# Fitting a nanobody to the acidic surface of Lin1298

The site on the Lin1298 protein sets a helix rich in glutamate and aspartate beside strands of mixed polar and hydrophobic character. Carboxylates are costly to remove from water, so a binder must cover this surface while compensating the groups it buries.

Target sequence: MMNLKNIFEKWGYGHLKEEIEDLEDGYEVVINVVDRDTFNLMNDLNESTKFTVYEDCINDTITIAHS

Starting nanobody (VHH): EVQLVESGGGLVQPGGSLRLSCAASGRTISGNAMAWYRQAPGKGRELVAGITRRGRTNYADSVKGRFTISRDNAKNTLYLQMNSLRPEDTAVYYCVASDKSSYSDGWLPESYVNYWGQGTLVTVSS

Modelled complex:
């Protein structure tokens, strides 16, 4: 099973516990883009094939949805 | 289909308090991030306060310490307690909801709002 907590912690996002738990529960969440590590998180999640991650360049966010 | 209906607006003196309510109908919104927006006459909409599915809150700097957002998922209702009201708080207040459950560190951008209430007018004047 993919370990969301470890992926988030790898890029400095381990503090987003609510978002991690909501993703585990099947919800979609939005992450604010703050630096290149946000995009690295996006890439790791997209490579997992369990998630589809969309970038919104207008609002500087990524949306994490389930595939 | 979700409908959001605000209530509790009115005329209040500076320093006073109001509690806004937002009743949701059509379906339960317990999985949704929600927020209050406001629009003063002649100005754009601004985000006042937001709350995630799990209850994490964020506030505009201008209202921190004075306003409290809360939700009661059993009643399918969102609240805004407004204390120490100032004339600058005069606006139409809108209840909003998003299909997303939460935001990291952020505001609910207007483009992510899926449902808007009709608005309730708050006037703070002597």
């Amino acid at each position: 099973m993919m370990n969301l907590k470890n992926i988030f912690e790898k890029w400095g996002y381990g503090h987003l516990k609510e978002e991690i738990e909501d993703l585990e529960d099947g919800y979609e969440v939005v992450i604010n883009v703050v630096d290149r590590d946000t995009f690295n998180l996006m890439n790791d999640l997209n490579e997992s094939t369990k998630f589809t991650v969309y970038e919104d360049c207008i609002n500087d966010t990524i949306t994490i949805a389930h595939s | 289909e979700v409908q959001l209906v605000e209530s509790g607006g009115g005329l209040v003196q500076p320093g006073g308090s109001l509690r806004l309510s937002c009743a949701a109908s059509g379906r339960t919104i317990s999985g949704n991030a929600m927020a209050w927006y406001r629009q003063a006459p002649g100005k754009g909409r601004e985000l006042v306060a937001g709350i995630t599915r799990r209850g994490r809150t964020n506030y505009a700097d201008s209202v921190k310490g004075r306003f409290t957002i809360s939700r009661d998922n059993a009643k399918n209702t969102l609240y805004l307690q407004m204390n120490s009201l100032r004339p600058e708080d005069t606006a139409v207040y809108y209840c909003v909801a998003s299909d997303k459950s939460s935001y990291s560190d952020g505001w609910l951008p207007e483009s992510y709002v899926n449902y808007w209430g009709q608005g309730t007018l708050v006037t703070v004047s002597s």

Residues are numbered sequentially along each chain, not by an antibody scheme. Every effect reported here comes from a computed assessment of a predicted structure, and neither structures nor outcomes are measured. Each trial is compared with the reference, the best design so far.

## The flanks of CDR3

Trial 1 makes S111L in the binder's CDR3 and ranks lower. A small hydroxyl side chain becomes a larger hydrophobic one, but neither version is placed reliably on the target, so contacts cannot explain the result.

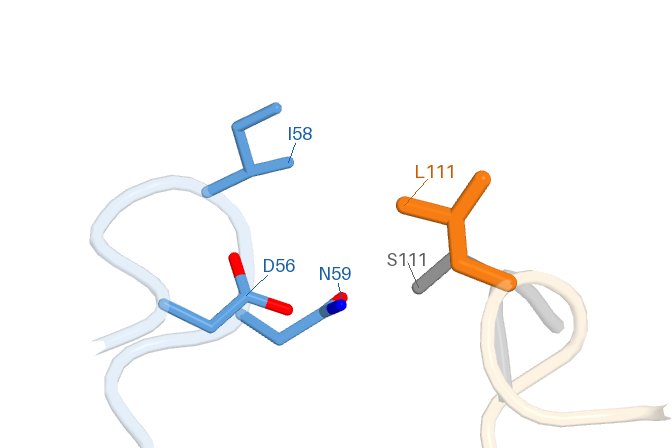
S111L near target D56, I58 and N59, with the old side chain gray, the new one orange and target residues blue. Dashes in these pictures mark polar contacts in a single prediction; the text goes by what most predictions agree on, which may be fewer bonds.

Trial 2, Y112W, is predicted to bind worse. A bulkier indole replaces the phenol, and the binding geometry remains too uncertain to interpret.

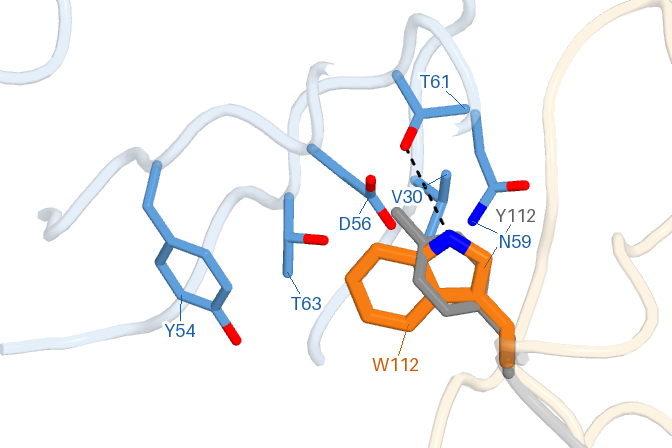
Y112W near target V30, D56, N59 and T61.

Trial 3, D99T, ranks higher and becomes the reference. The nanobody now adopts a defined pose, although T99 makes no consistent contact with the target. Removing a carboxylate may ease repulsion from the acidic site, or threonine may favor a useful loop shape.

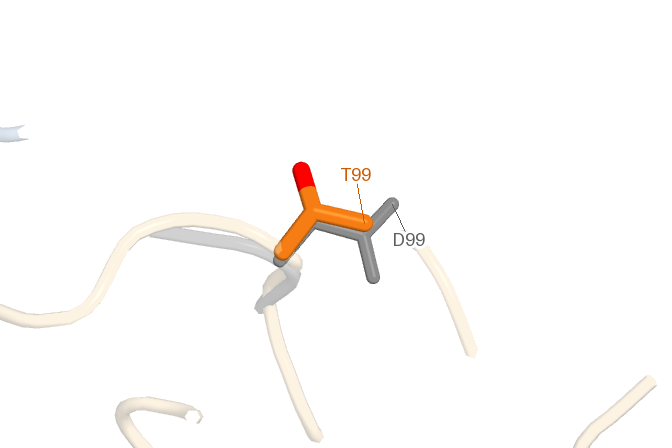
D99T, with no target residue close enough to draw.

## CDR3 and CDR2 at the strand edge and helix

Trial 4 combines Y103R, S104I and Y112M and is predicted to bind far more weakly. In the reference, binder Y103 rests on target V30, while S104 fits against target L16 and I31 and hydrogen-bonds to the backbone of V30 and N32. Binder Y112 hydrogen-bonds to target D56 and T61. The variant has no reliable pose. Isoleucine may crowd the serine's space and methionine lacks the tyrosine hydroxyl, but the effects cannot be separated.

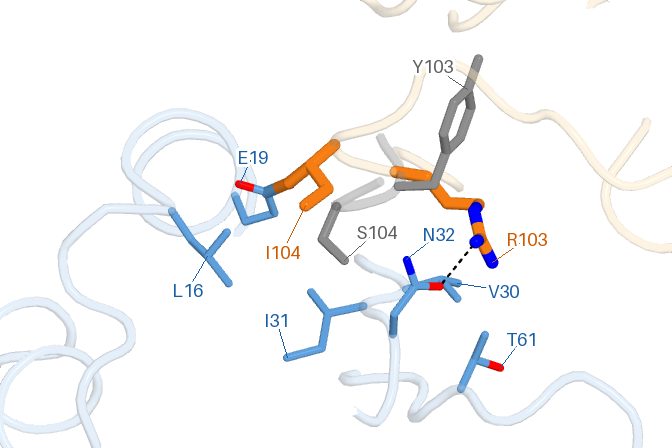
S104I and Y103R near target L16, E19, V30, I31 and N32.

Trial 5, S101E, ranks far lower. Binder S101 hydrogen-bonds to target D22, lies against Y27 and pairs its backbone with that of E28. Glutamate would bring a longer, negative side chain among these acids, which plausibly explains why the pose is lost.

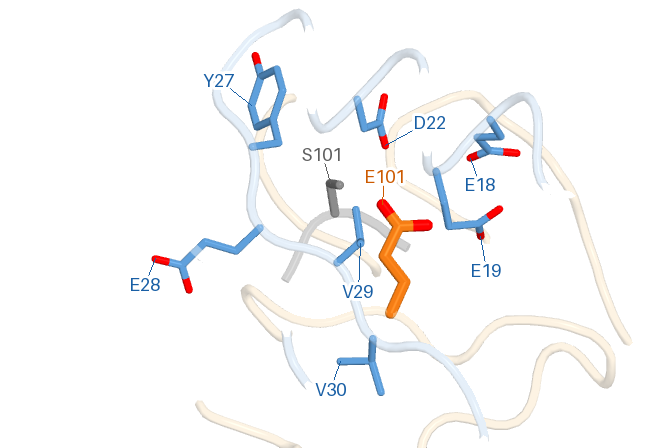
S101E laid onto the earlier design's pose, near target D22, Y27 and E28.

Trial 6, R54H in CDR2, is expected to reduce affinity. The arginine lies along target E18 and forms salt bridges with E21, D22 and D25 on the helix. Histidine is shorter and mostly neutral, so it probably cannot replace those bridges, and the placement becomes uncertain.

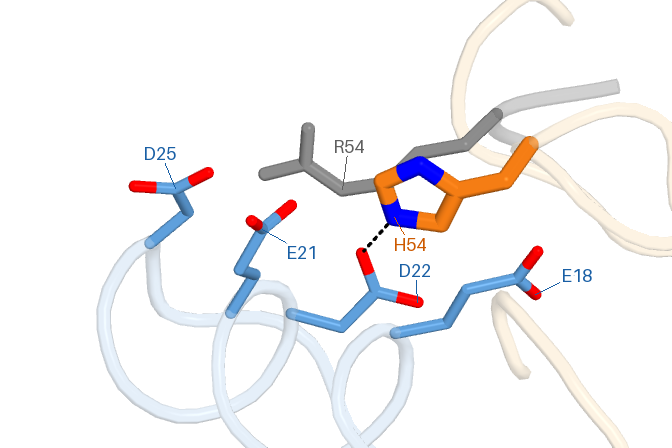
R54H near target E18, E21, D22 and D25.

Trial 7 makes T52R, K100Q and S101Y, and the design is predicted to bind worse. Binder T52 hydrogen-bonds to target E18, while K100 forms a salt bridge with target E28 and lies across V30 and T63. The mutations neutralize the lysine and enlarge both T52 and S101. No dependable pose remains, and any of them could be responsible.

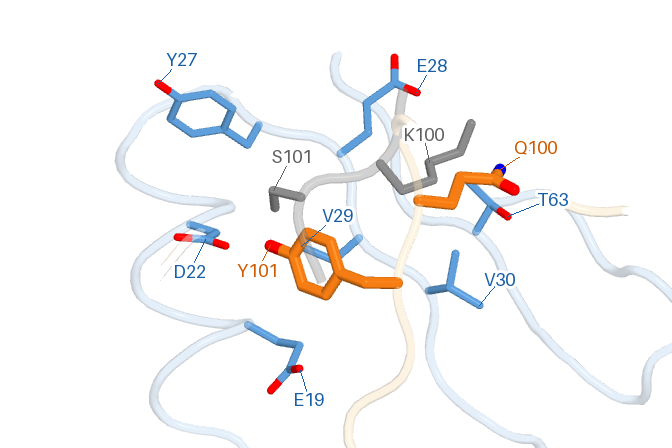
S101Y and K100Q laid onto the earlier design's pose, near target D22, Y27, E28 and V30.

Trial 8 tests K100T alone, which ranks lower. The complex is again poorly defined. Lysine appears to suit this spot because it offers both a charge for target E28 and a long aliphatic stem for V30 and T63, and threonine has neither.

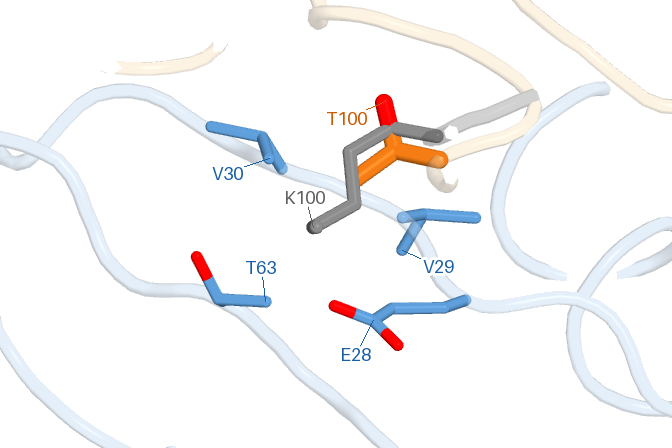
K100T near target E28, V30 and T63.

## The middle and base of CDR3

Trial 9, Y103F, is predicted to bind more tightly and joins D99T in the reference. Both rings lie against target V30, and binder D105 gains a backbone hydrogen bond with target N32. Removing the hydroxyl may let the loop settle differently along the strand.

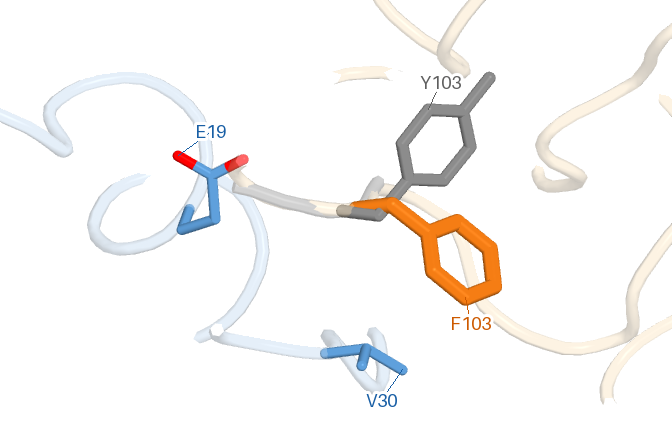
Y103F near target E19 and V30.

Trial 10, N114D, leaves the ranking essentially unchanged. Neither side chain engages the target consistently. The backbone bond between binder D105 and target N32 disappears, which suggests that this bond alone does not explain the previous gain.

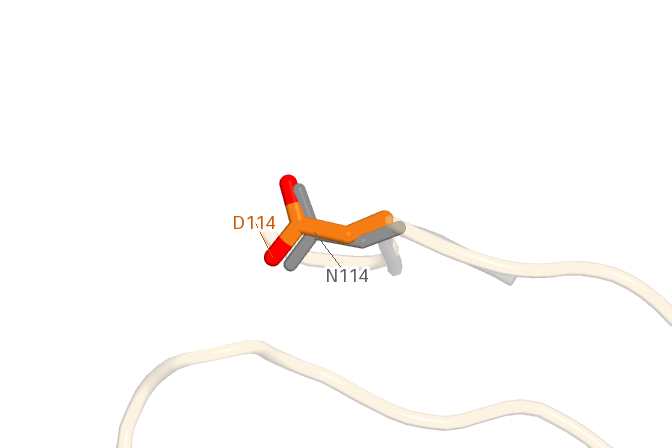
N114D, with no target residue within drawing distance.

Trial 11 combines F103Y, D105T and V113I and is predicted to bind much worse. Binder Y103 only grazes target E19 and V30, T105 loses the aspartate's hydrogen bonds to target N32, and position 113 stays out of contact. Some contacts appear elsewhere, but packing is lost between binder R56 and target E18, and between binder K100 and target E28. The loop seems to shift, with no single mutation identifiable as the cause.

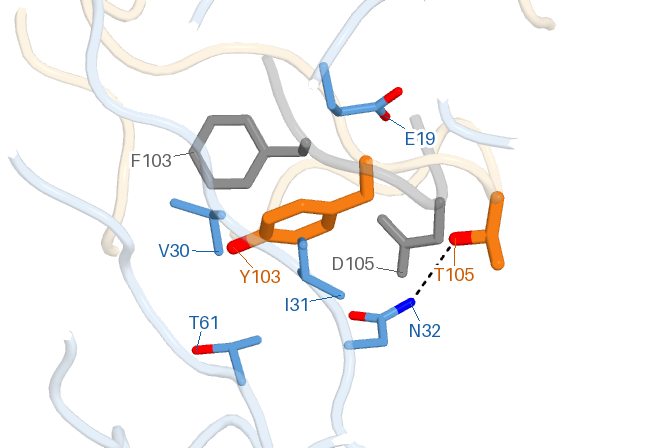
F103Y and D105T near target E19, V30 and N32.

Trial 12 isolates V113I and ranks about level with the reference, which is retained. Neither valine nor isoleucine holds a target contact. The preceding loss therefore more likely involves positions 103 and 105, or the combination.

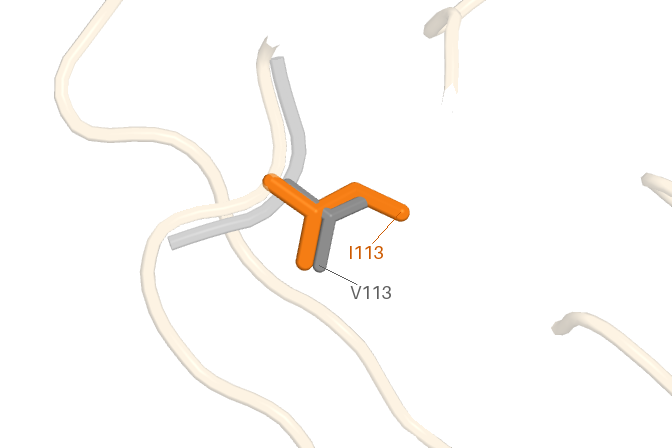
V113I, with no target residue near enough to show.

## CDR1 and the target-facing stretch of CDR3

Trial 13, with G31D, N32F and K100L in the binder, ranks far lower. In CDR1, D31 gains a hydrogen bond to target Y27, while F32, like the asparagine before it, has no steady partner. Binder L100 still touches target E28 and V30 but cannot form the salt bridge, and hydrogen bonds from binder S104 and D105 to target N32 are lost. This fits a need for lysine at 100, although the CDR1 mutations may contribute.

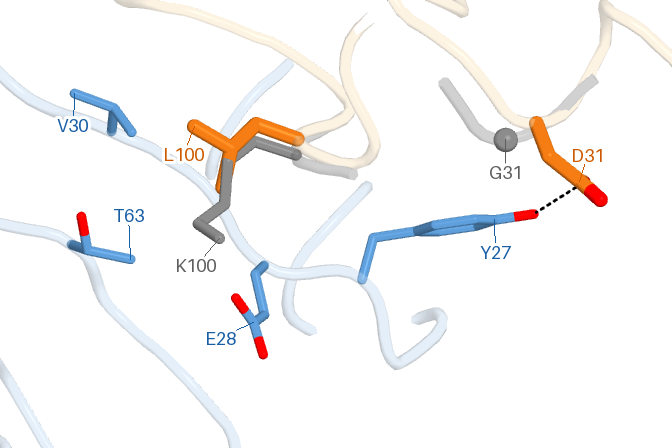
K100L and G31D near target Y27, E28, V30 and T63.

Trial 14 combines F103Y, D105T and W107E and is predicted to bind better, so all three are carried forward. Binder Y103 trades packing on target V30 for a backbone hydrogen bond with E19. T105 rests on target N32 without the former hydrogen bonds. Binder S102 takes over from S101 in hydrogen-bonding to target D22, gains contact with E18 and gives up its bond to E19.

Since F103Y and D105T fare badly alongside V113I, W107E is the likeliest source of the difference, though it is not tested alone. Neither residue at 107 contacts the target steadily, so any benefit is presumably indirect, perhaps through loop conformation.

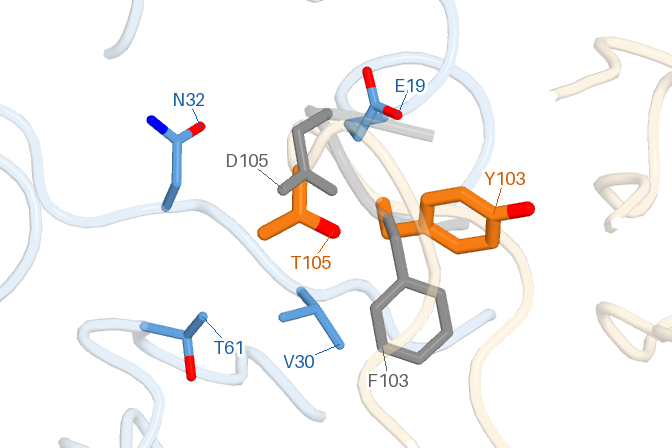
D105T and F103Y near target E19, V30, N32 and T61.

Trial 15, Y112N, is predicted to bind more weakly. The tyrosine covers target V30, D56 and T63 and hydrogen-bonds to D56 and T61, whereas asparagine only brushes V30, D56 and N59. It seems too short to do the same job. The hydrogen bond to target D22 also moves back from binder S102 to S101.

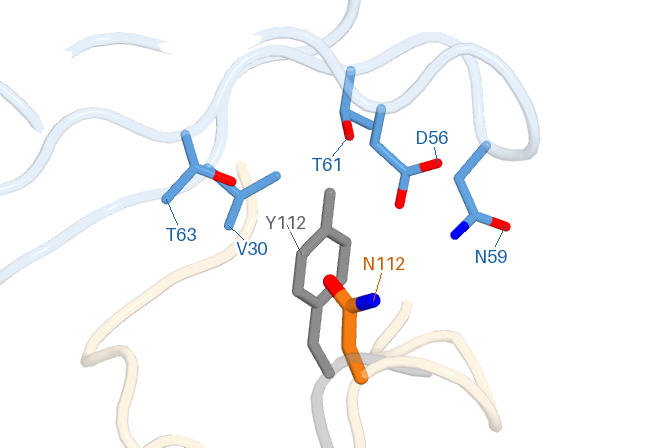
Y112N near target V30, D56, T61 and T63.

Trial 16, S102D, is expected to reduce affinity sharply. Binder S102 sits against target E18 and E19, hydrogen-bonds to D22 and pairs with the backbone of V30. With aspartate no reliable pose emerges, probably because the helix carboxylates repel it.

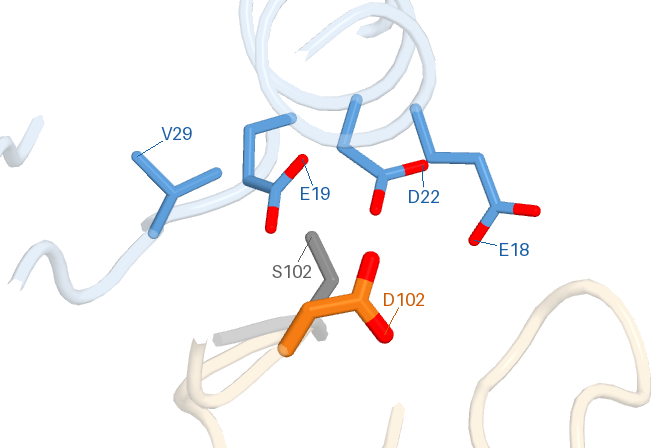
S102D near target E18, E19, D22 and V29.

## The whole interface

The best design is that of trial 14, which ranks far above the start and has a confidently predicted interface. It carries D99T, D105T and W107E, with position 103 back at its original tyrosine.

Final sequence: EVQLVESGGGLVQPGGSLRLSCAASGRTISGNAMAWYRQAPGKGRELVAGITRRGRTNYADSVKGRFTISRDNAKNTLYLQMNSLRPEDTAVYYCVASTKSSYSTGELPESYVNYWGQGTLVTVSS

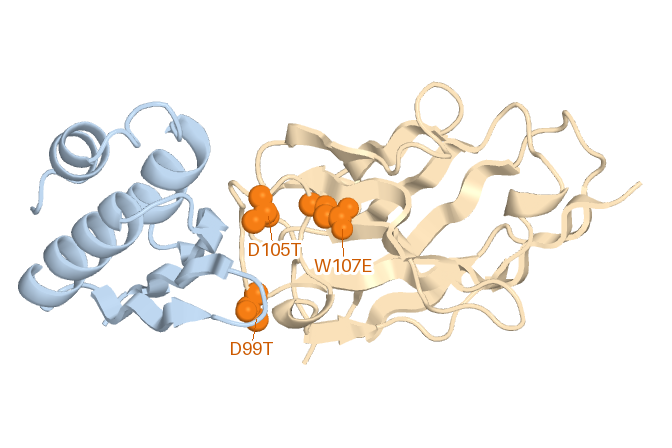
The final complex, with the target pale blue, the binder pale orange and side chains that differ from the start as orange spheres.

The predictions favor positive side chains facing the target's acids. Binder R53, R54 and R56 form salt bridges with the helix, though only R54 is tested, and K100 pairs with target E28. Along the strand edge, they favor small polar residues at binder positions 101, 102 and 104, whose backbones pair with target E28 and V30. At binder position 112 they favor tyrosine, which supplies both a ring for packing and a hydroxyl within reach of target D56 and T61.

The changes to avoid are acids at 101 or 102, loss of the long basic side chains at 54 or 100, and probably bulk in place of the interface serines. Negative charge appears to matter by location, since it is tolerated at 107 and 114, while threonine is preferred to aspartate at 99. Such positions can alter predicted binding without steady target contact, and mutations at 103 and 105 are best judged together with the rest of the loop.